# Fitting a minibinder to a Streptomyces primase/polymerase domain

How can a small protein cover oily side chains while satisfying the charges around them? This site, on a Streptomyces DNA primase/polymerase bifunctional N-terminal domain-containing protein, mixes nonpolar and aromatic residues with arginines and acids, which are costly to take out of water without a partner.

Target sequence: MLRLVDTETGAVVHPRGDHELEVTEWLLRAADHPARARAEWQAMDVALLRCGVSFAAIRVPADIVFAAARSEDRGRVDEYLATALHGGPVFVDRQSGRYYFLVPSSTCATWRVPDTVCLVAGSFLGVPHPSIDSSRYLARSSWCVPPGRPEAVCQADAVAQLVNVGRFRLAAVEETDSD

Starting 71-residue minibinder: MEEKESYVVFFESKEDAEEFAKKAPSHISAKVEGPDDDGYYNVILTAPVSQHPSSLFQFIIENATNDFKRR

Folding the sequences together gives this model.
Amino acid sequence: MLRLVDTETGAVVHPRGDHELEVTEWLLRAADHPARARAEWQAMDVALLRCGVSFAAIRVPADIVFAAARSEDRGRVDEYLATALHGGPVFVDRQSGRYYFLVPSSTCATWRVPDTVCLVAGSFLGVPHPSIDSSRYLARSSWCVPPGRPEAVCQADAVAQLVNVGRFRLAAVEETDSD
Amino acid sequence: MEEKESYVVFFESKEDAEEFAKKAPSHISAKVEGPDDDGYYNVILTAPVSQHPSSLFQFIIENATNDFKRR
């Protein structure tokens, strides 16, 4: 397994399996009822967590992400996301076609990127268990890039750049198709 | 007194909001409002506070989306 480096701290990010318990405990800090959240993961693979406590989340339509990655293939999109976010955590809900990027809890105060929603304090988010990745084809929600360590979040600027690239590429595709 | 909780789910179309609201089982009150200032149609769900898992959370995840707000 190749080593990942956290671009904010320079720390080596261990493979997912090495930190799953610690990541799970970190996520549970955003739960109103940690025991209930654990049961939700067991029953539904998705647990109810608050935004604005440990993290905020940027919601991005899948077509923007696919345009940014120039692919709809799960493996290629996940590789693109991991590289573009420098290992920052992102999951997808396939039923609604929405990508959720975990970002610092303060992000929404300054987030102004069109075609996205920053999920601020007062928002709730169904977050998949950290063990659920794209290999779980039947899972409605899965991590494209799971958190590699407790407190791992994306840099907001990296998410903004990704979204702006996707918006630009999507607009270019639409121009060629409208002929 | 029975304790209740309310969540709000946001939809871009009235038709989608109404279709979602129609799926609500009898113990979940669903009311469609909108459009709001941003053009969204809101479905307000109210139900008695339930144990594990929350009946509102399960209904939202199964029938709509991963993000919503408390009312």

All structures and binding changes here are computed predictions, not experimental observations. A script chooses substitutions in the binder, and each design is compared with its parent, the best design so far. The parent stays unless a design improves on it.

## 1. What does Glu62→Asp/Phe68→Gln/Arg70→Val do?

This design is predicted to destabilize the complex greatly. In the parent's last strand, Phe68 lies against target Leu48 and Phe124, and Arg70 pairs with target Asp32. Losing that packing and charge pairing may be responsible, but the design cannot be placed reliably.

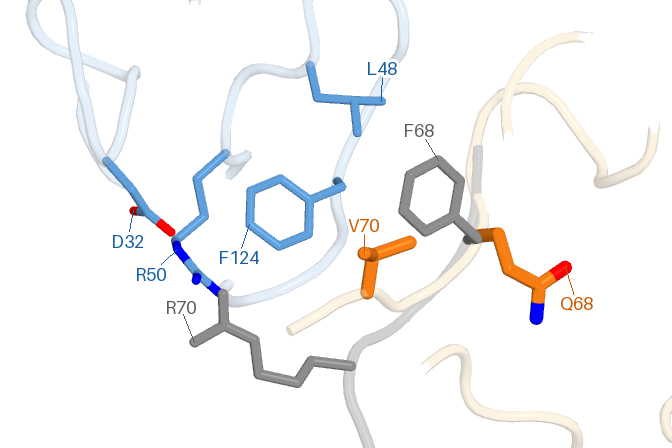
Arg70→Val/Phe68→Gln near target Asp32, Leu48 and Phe124, with old side chains gray, new ones orange and target residues blue. Throughout, dashed lines are the polar contacts of just the one model drawn; some don't hold up in repeat predictions, and the text doesn't count them.

## 2. How does Gln58→Glu/Ala64→Lys/Phe68→Tyr fare?

Strong destabilization is predicted. Binder Gln58, which touches target Met44, becomes charged, and ring 68 gains a hydroxyl near target Leu48 and Phe124. Such polarity may suit these oily neighbors poorly, though the new arrangement is uncertain.

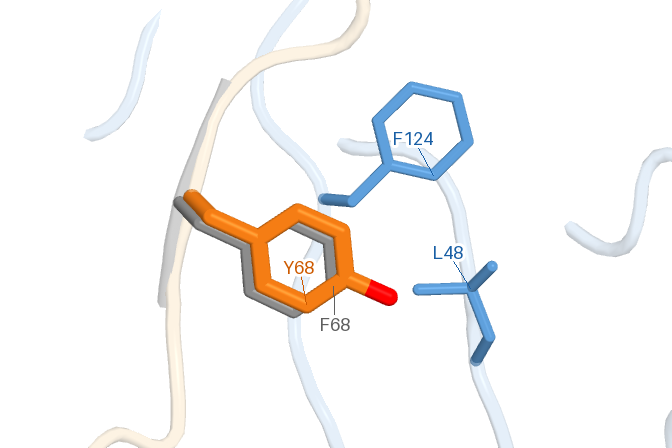
Phe68→Tyr beside target Leu48 and Phe124.

## 3. What follows from Phe57→Leu?

The substitution is predicted to destabilize the complex. From the binder's second helix, Phe57 covers target Glu40, Met44, Val46, Ala47, Leu48 and Gly126. No dependable structure emerges, but leucine is plausibly too small for this patch.

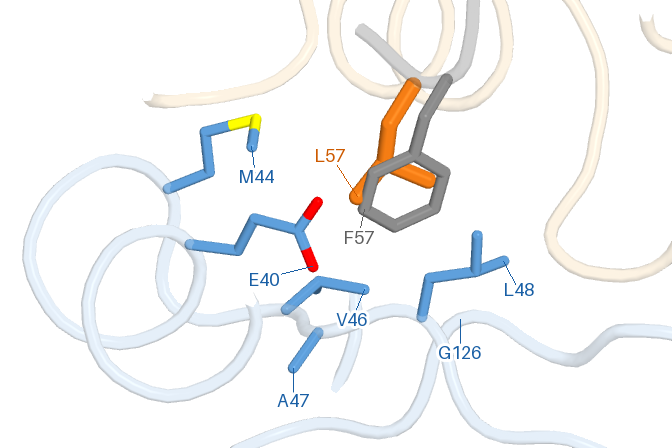
Phe57→Leu with target Met44, Val46 and Leu48.

## 4. What comes of Pro53→Asn/Thr65→Gln/Asp67→Ile?

The complex is predicted to be greatly destabilized. Binder Asp67 forms salt bridges with target Arg59 and Arg98, which isoleucine cannot do. Binder Thr65's hydrogen bonds and Pro53's contact with target Met44 may also suffer, although the new contacts are unresolved.

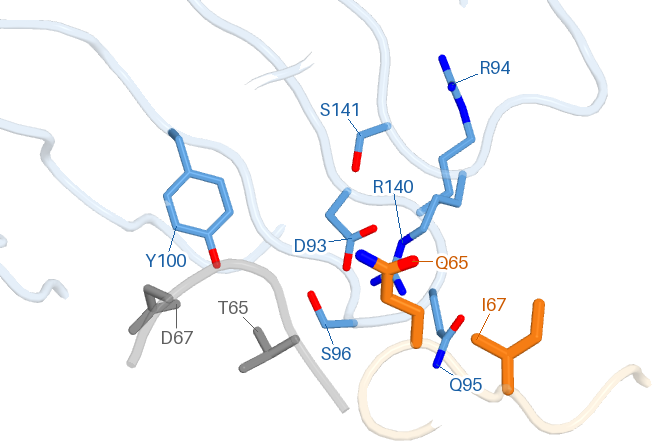
Asp67→Ile/Thr65→Gln overlaid on the parent's pose, near target Asp93, Tyr100 and Arg140.

## 5. What is the effect of Tyr7→Lys/Glu12→Asp/His52→Asn/Ala64→Gly?

Predicted stability is essentially unchanged, so the parent stays. Binder Asn52 adds contact with target Arg36, while binder Thr65 and Asn66 lose hydrogen bonds to target Tyr100 and Ser141. Gains and losses may cancel.

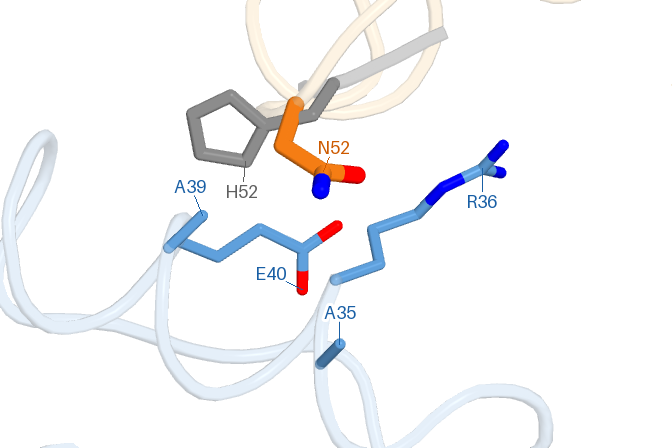
His52→Asn beside target Arg36 and Ala39.

## 6. What does Ala64→Gly do alone?

It is predicted to stabilize the complex greatly, and this design becomes the parent. Alanine only grazes the target, whereas glycine's backbone hydrogen-bonds to target Gln95. Binder Phe10 and Glu12 also engage target Arg98. Glycine's flexibility may let this loop settle better, a benefit apparently offset by the accompanying substitutions in design 5.

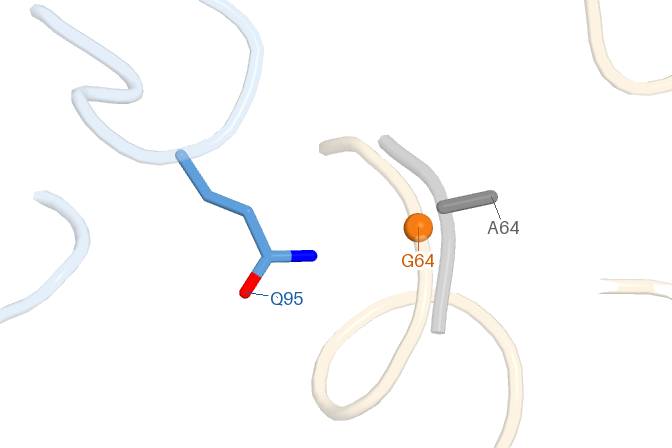
Ala64→Gly beside target Gln95.

## 7. How does His52→Met/Phe57→Leu/Asp67→Asn/Phe68→Lys compare?

A large destabilization is predicted, with no trustworthy placement. The binder gives up the rings that cover target Leu48, the charge facing target Arg59 and Arg98, and the histidine bonded to target Arg36. Any of these could matter.

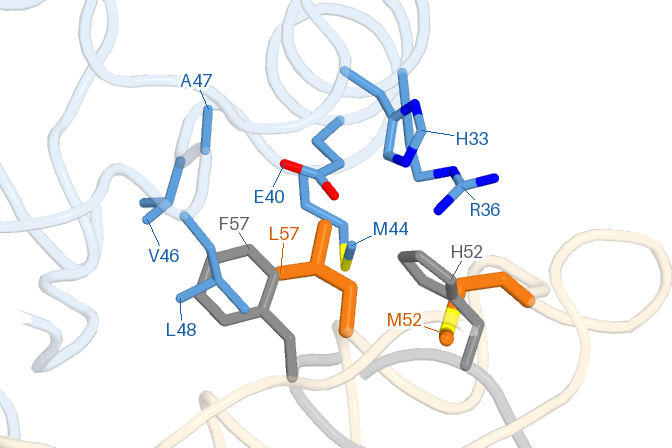
Phe57→Leu/His52→Met with target Arg36, Met44 and Leu48.

## 8. What happens with Phe11→Leu/Ile61→Tyr/Thr65→Val/Asn66→Ile?

These substitutions are predicted to stabilize the complex and are carried forward. Binder Tyr61 extends the helix's contact from target Val46 to Met44 and Arg140. The binder's loop loses side-chain hydrogen bonds, but Ile66 rests on target Tyr100 and keeps the backbone bond to target Gly126. Broader packing may outweigh the polar losses, though no substitution is isolated.

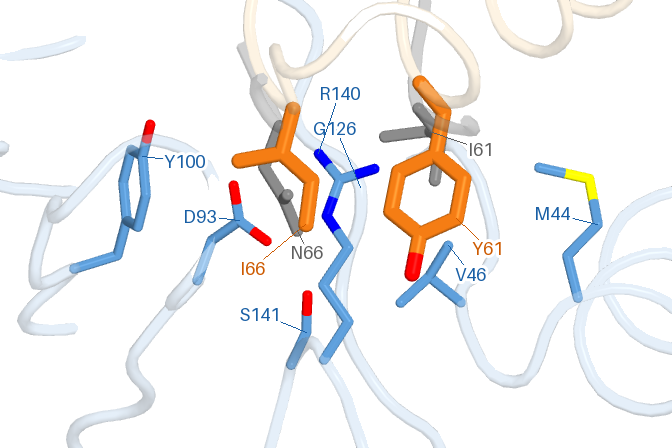
Asn66→Ile/Ile61→Tyr with target Met44, Tyr100, Gly126 and Arg140.

## 9. What does Phe10→Leu/Pro53→Met/Phe57→Trp do?

The design is predicted to stabilize the complex and becomes the parent. Binder Leu10, in the first strand, touches target Val117 and switches its backbone bond from target Arg98 to Arg59. Binder Met53 reaches target Leu48 as well as Phe124, while Trp57 keeps its predecessor's partners. Together they probably bury more nonpolar surface.

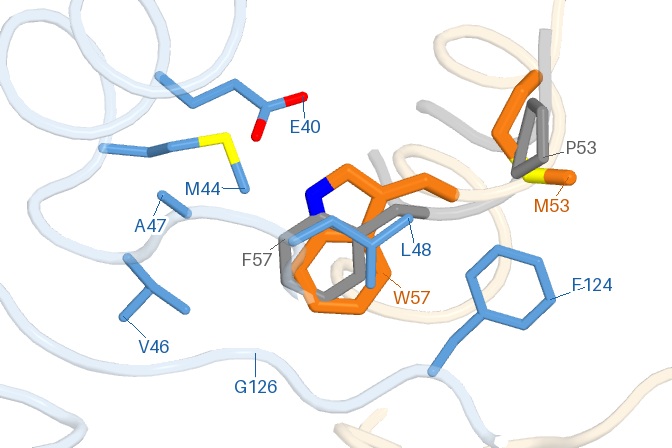
Phe57→Trp/Pro53→Met with target Met44, Leu48 and Phe124.

## 10. How does Glu62→Tyr/Asp67→Leu/Phe68→Ser/Arg70→Phe fare?

It is predicted to destabilize the complex severely. The binder shifts, losing Asp67's salt bridge to target Arg59 and Phe68's backbone pairing with target Phe124. Binder Phe70 now covers target Leu48 and Phe124, apparently without making up for the displaced strand.

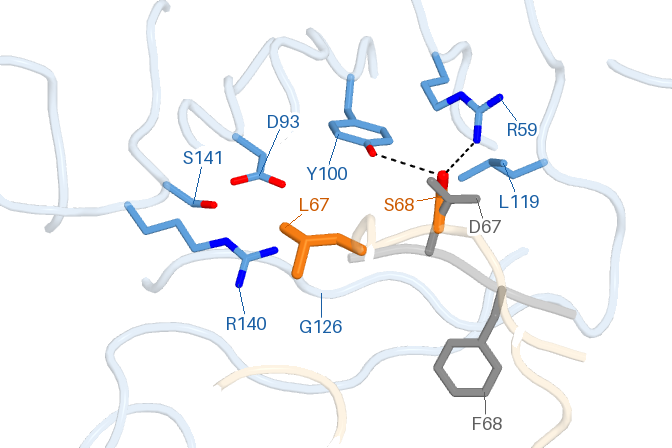
Asp67→Leu/Phe68→Ser with target Arg59, Tyr100 and Leu119.

## 11. What follows from Leu10→Phe/Met53→Pro/Trp57→Phe/Tyr61→Ile?

Restoring these starting residues is predicted to destabilize the complex. Binder position 53 loses target Leu48 and Phe124, position 10 loses target Val117, and position 61 loses target Val46. Binder Phe57 still packs broadly, but thinner coverage overall is a likely cause.

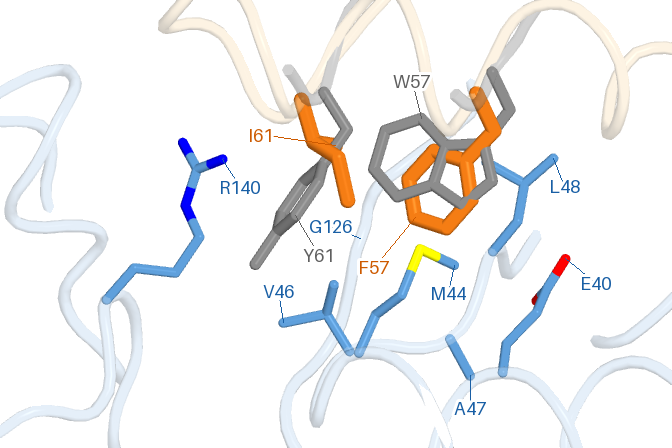
Trp57→Phe/Tyr61→Ile with target Met44, Val46 and Arg140.

## 12. What comes of Leu10→Phe/Leu11→Phe/Glu12→Lys/Ile66→Phe?

The prediction is strong destabilization. Binder Phe66 reaches further, to target Phe91, Arg140 and Ser141, but binder Lys12 forfeits glutamate's salt bridges with target Arg59 and Arg98. Charge reversal is a reasonable suspect, though it is not tested alone.

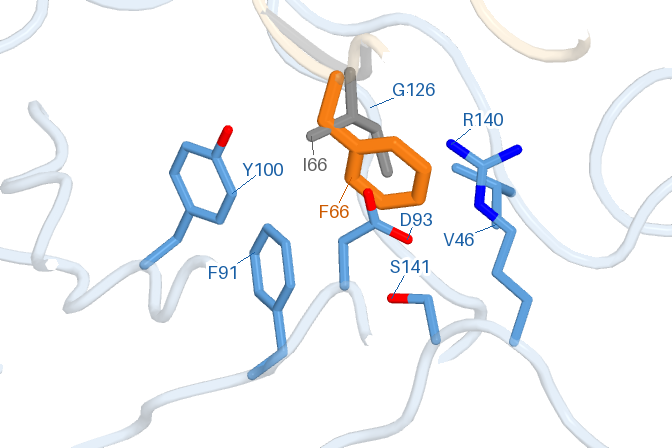
Ile66→Phe with target Phe91, Tyr100 and Arg140.

## 13. How does Tyr40→Gln/Trp57→Gln/Tyr61→Gln/Asp67→Tyr compare?

This set is predicted to destabilize the complex greatly. Binder Gln57 and Gln61 find new hydrogen bonds, but Gln57 leaves target Met44 and Val46, and Gln40 only brushes target Val117. Binder Tyr67 loses the salt bridge to target Arg59. The new bonds seem a poor exchange for rings and charge.

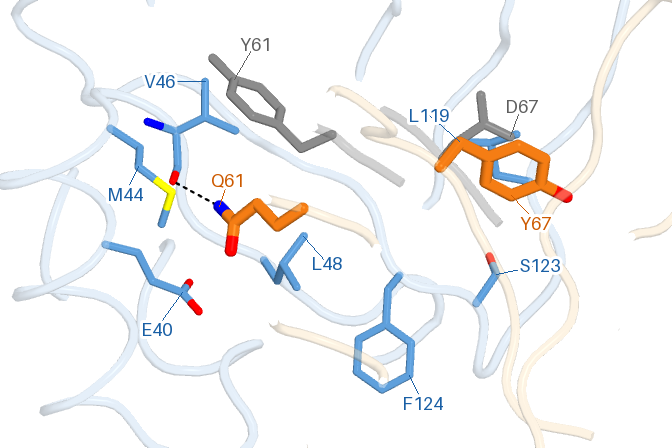
Asp67→Tyr/Tyr61→Gln with target Met44, Val46, Leu119 and Ser123.

## 14. What happens with Asn42→His/Leu56→Phe/Arg70→Met?

The complex is predicted to be about as stable, and the parent is kept. Binder Met70 removes a positive charge near target Arg50, touches target Phe124 and pairs with target Gly122's backbone. Binder positions 42 and 56 make no lasting target contact. The contacts do not explain why no gain follows.

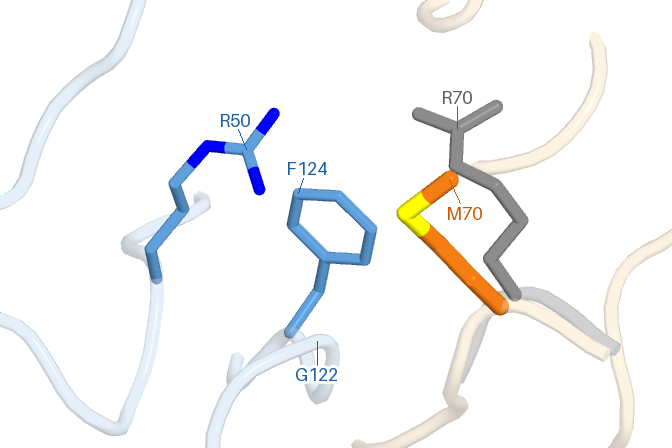
Arg70→Met with target Arg50, Gly122 and Phe124.

## 15. What is the effect of Tyr7→Trp/Met53→Ile/Asn63→His/Asp67→Leu?

Severe destabilization is predicted, and the binder's position is uncertain. Leucine cannot reproduce binder Asp67's bonds to target Arg59 and Tyr100. Reshaping binder positions 7 and 53 may also disturb packing on target Phe124.

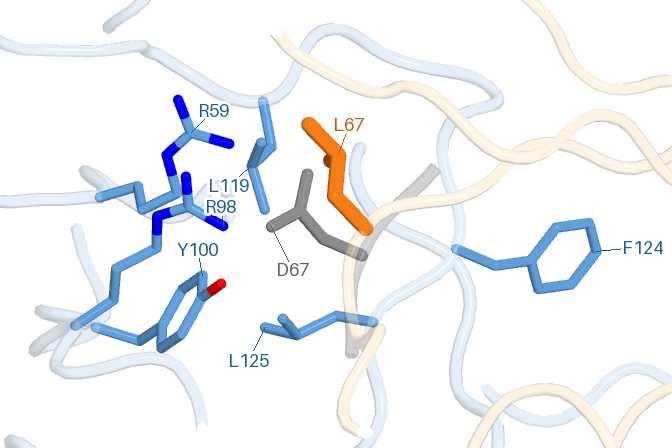
Asp67→Leu with target Arg59, Arg98 and Tyr100.

## 16. What does Asn63→Asp do?

This substitution is predicted to destabilize the complex. Either side chain on the binder's helix merely skims target Gln95, although binder Ile66 now loses target Val46. Local contacts offer no explanation, so the added charge may act indirectly.

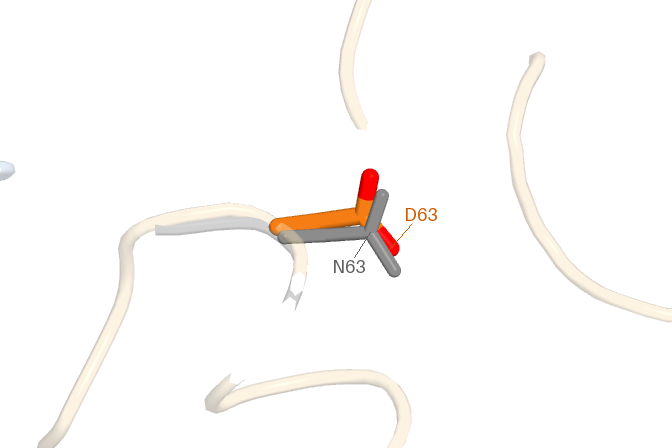
Asn63→Asp, with no target residue near enough to draw.

## 17. How does Trp57→Tyr/Tyr61→Ile/Gly64→Gln fare?

The complex is predicted to be destabilized. Binder Gln64 leans on target Gln95, but binder positions 57, 61 and 66 all lose target Val46. Smaller helix side chains, a stiffer loop or both may be responsible.

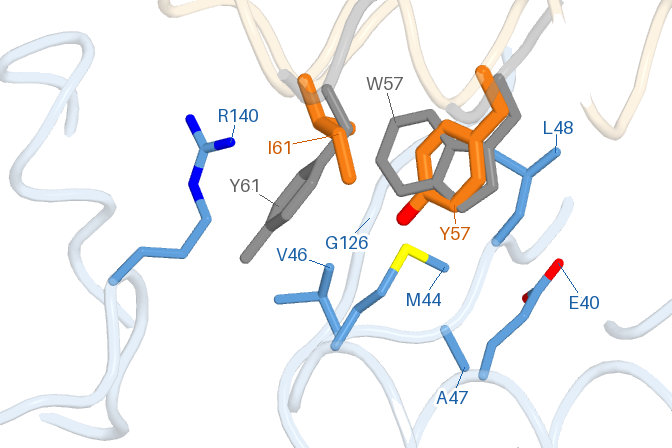
Trp57→Tyr/Tyr61→Ile with target Met44, Val46 and Arg140.

## The resulting binder

Design 9 is the best overall and is predicted to form a far more stable complex than the starting binder. It carries Phe10→Leu/Phe11→Leu/Pro53→Met/Phe57→Trp/Ile61→Tyr/Ala64→Gly/Thr65→Val/Asn66→Ile.

Final sequence: MEEKESYVVLLESKEDAEEFAKKAPSHISAKVEGPDDDGYYNVILTAPVSQHMSSLWQFIYENGVIDFKRR

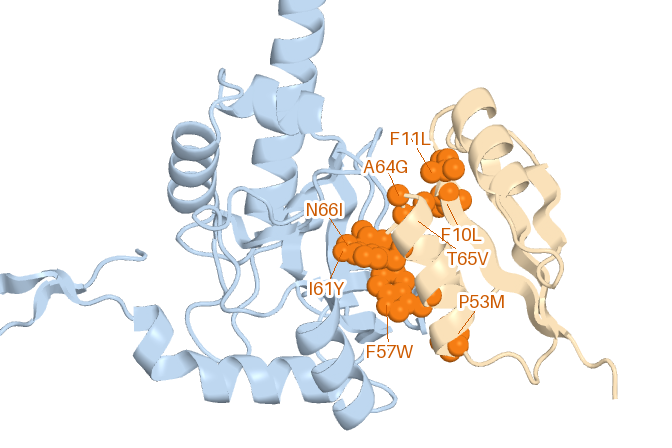
The final complex, with the target pale blue, the binder pale orange and substituted side chains as orange spheres.

## What this target wants

The predictions favor large nonpolar or aromatic side chains over target Met44, Val46, Leu48 and Phe124, supplied by binder Met53, Trp57, Tyr61 and Phe68. Binder Leu10 and Tyr40 add coverage of target Val117. They also favor acids at binder positions 12 and 67, facing the target's Arg59 and Arg98 region, and backbone pairing of binder Ile66 and Phe68 with target Gly126 and Phe124. Glycine at binder position 64 is the only gain shown by a lone substitution.

On the binder, the predictions argue against leucine at 57 and aspartate at 63. Every design replacing Asp67 or Phe68 is predicted to be much less stable in complex, always alongside other substitutions, so the cautious choice is to keep that acid and that ring.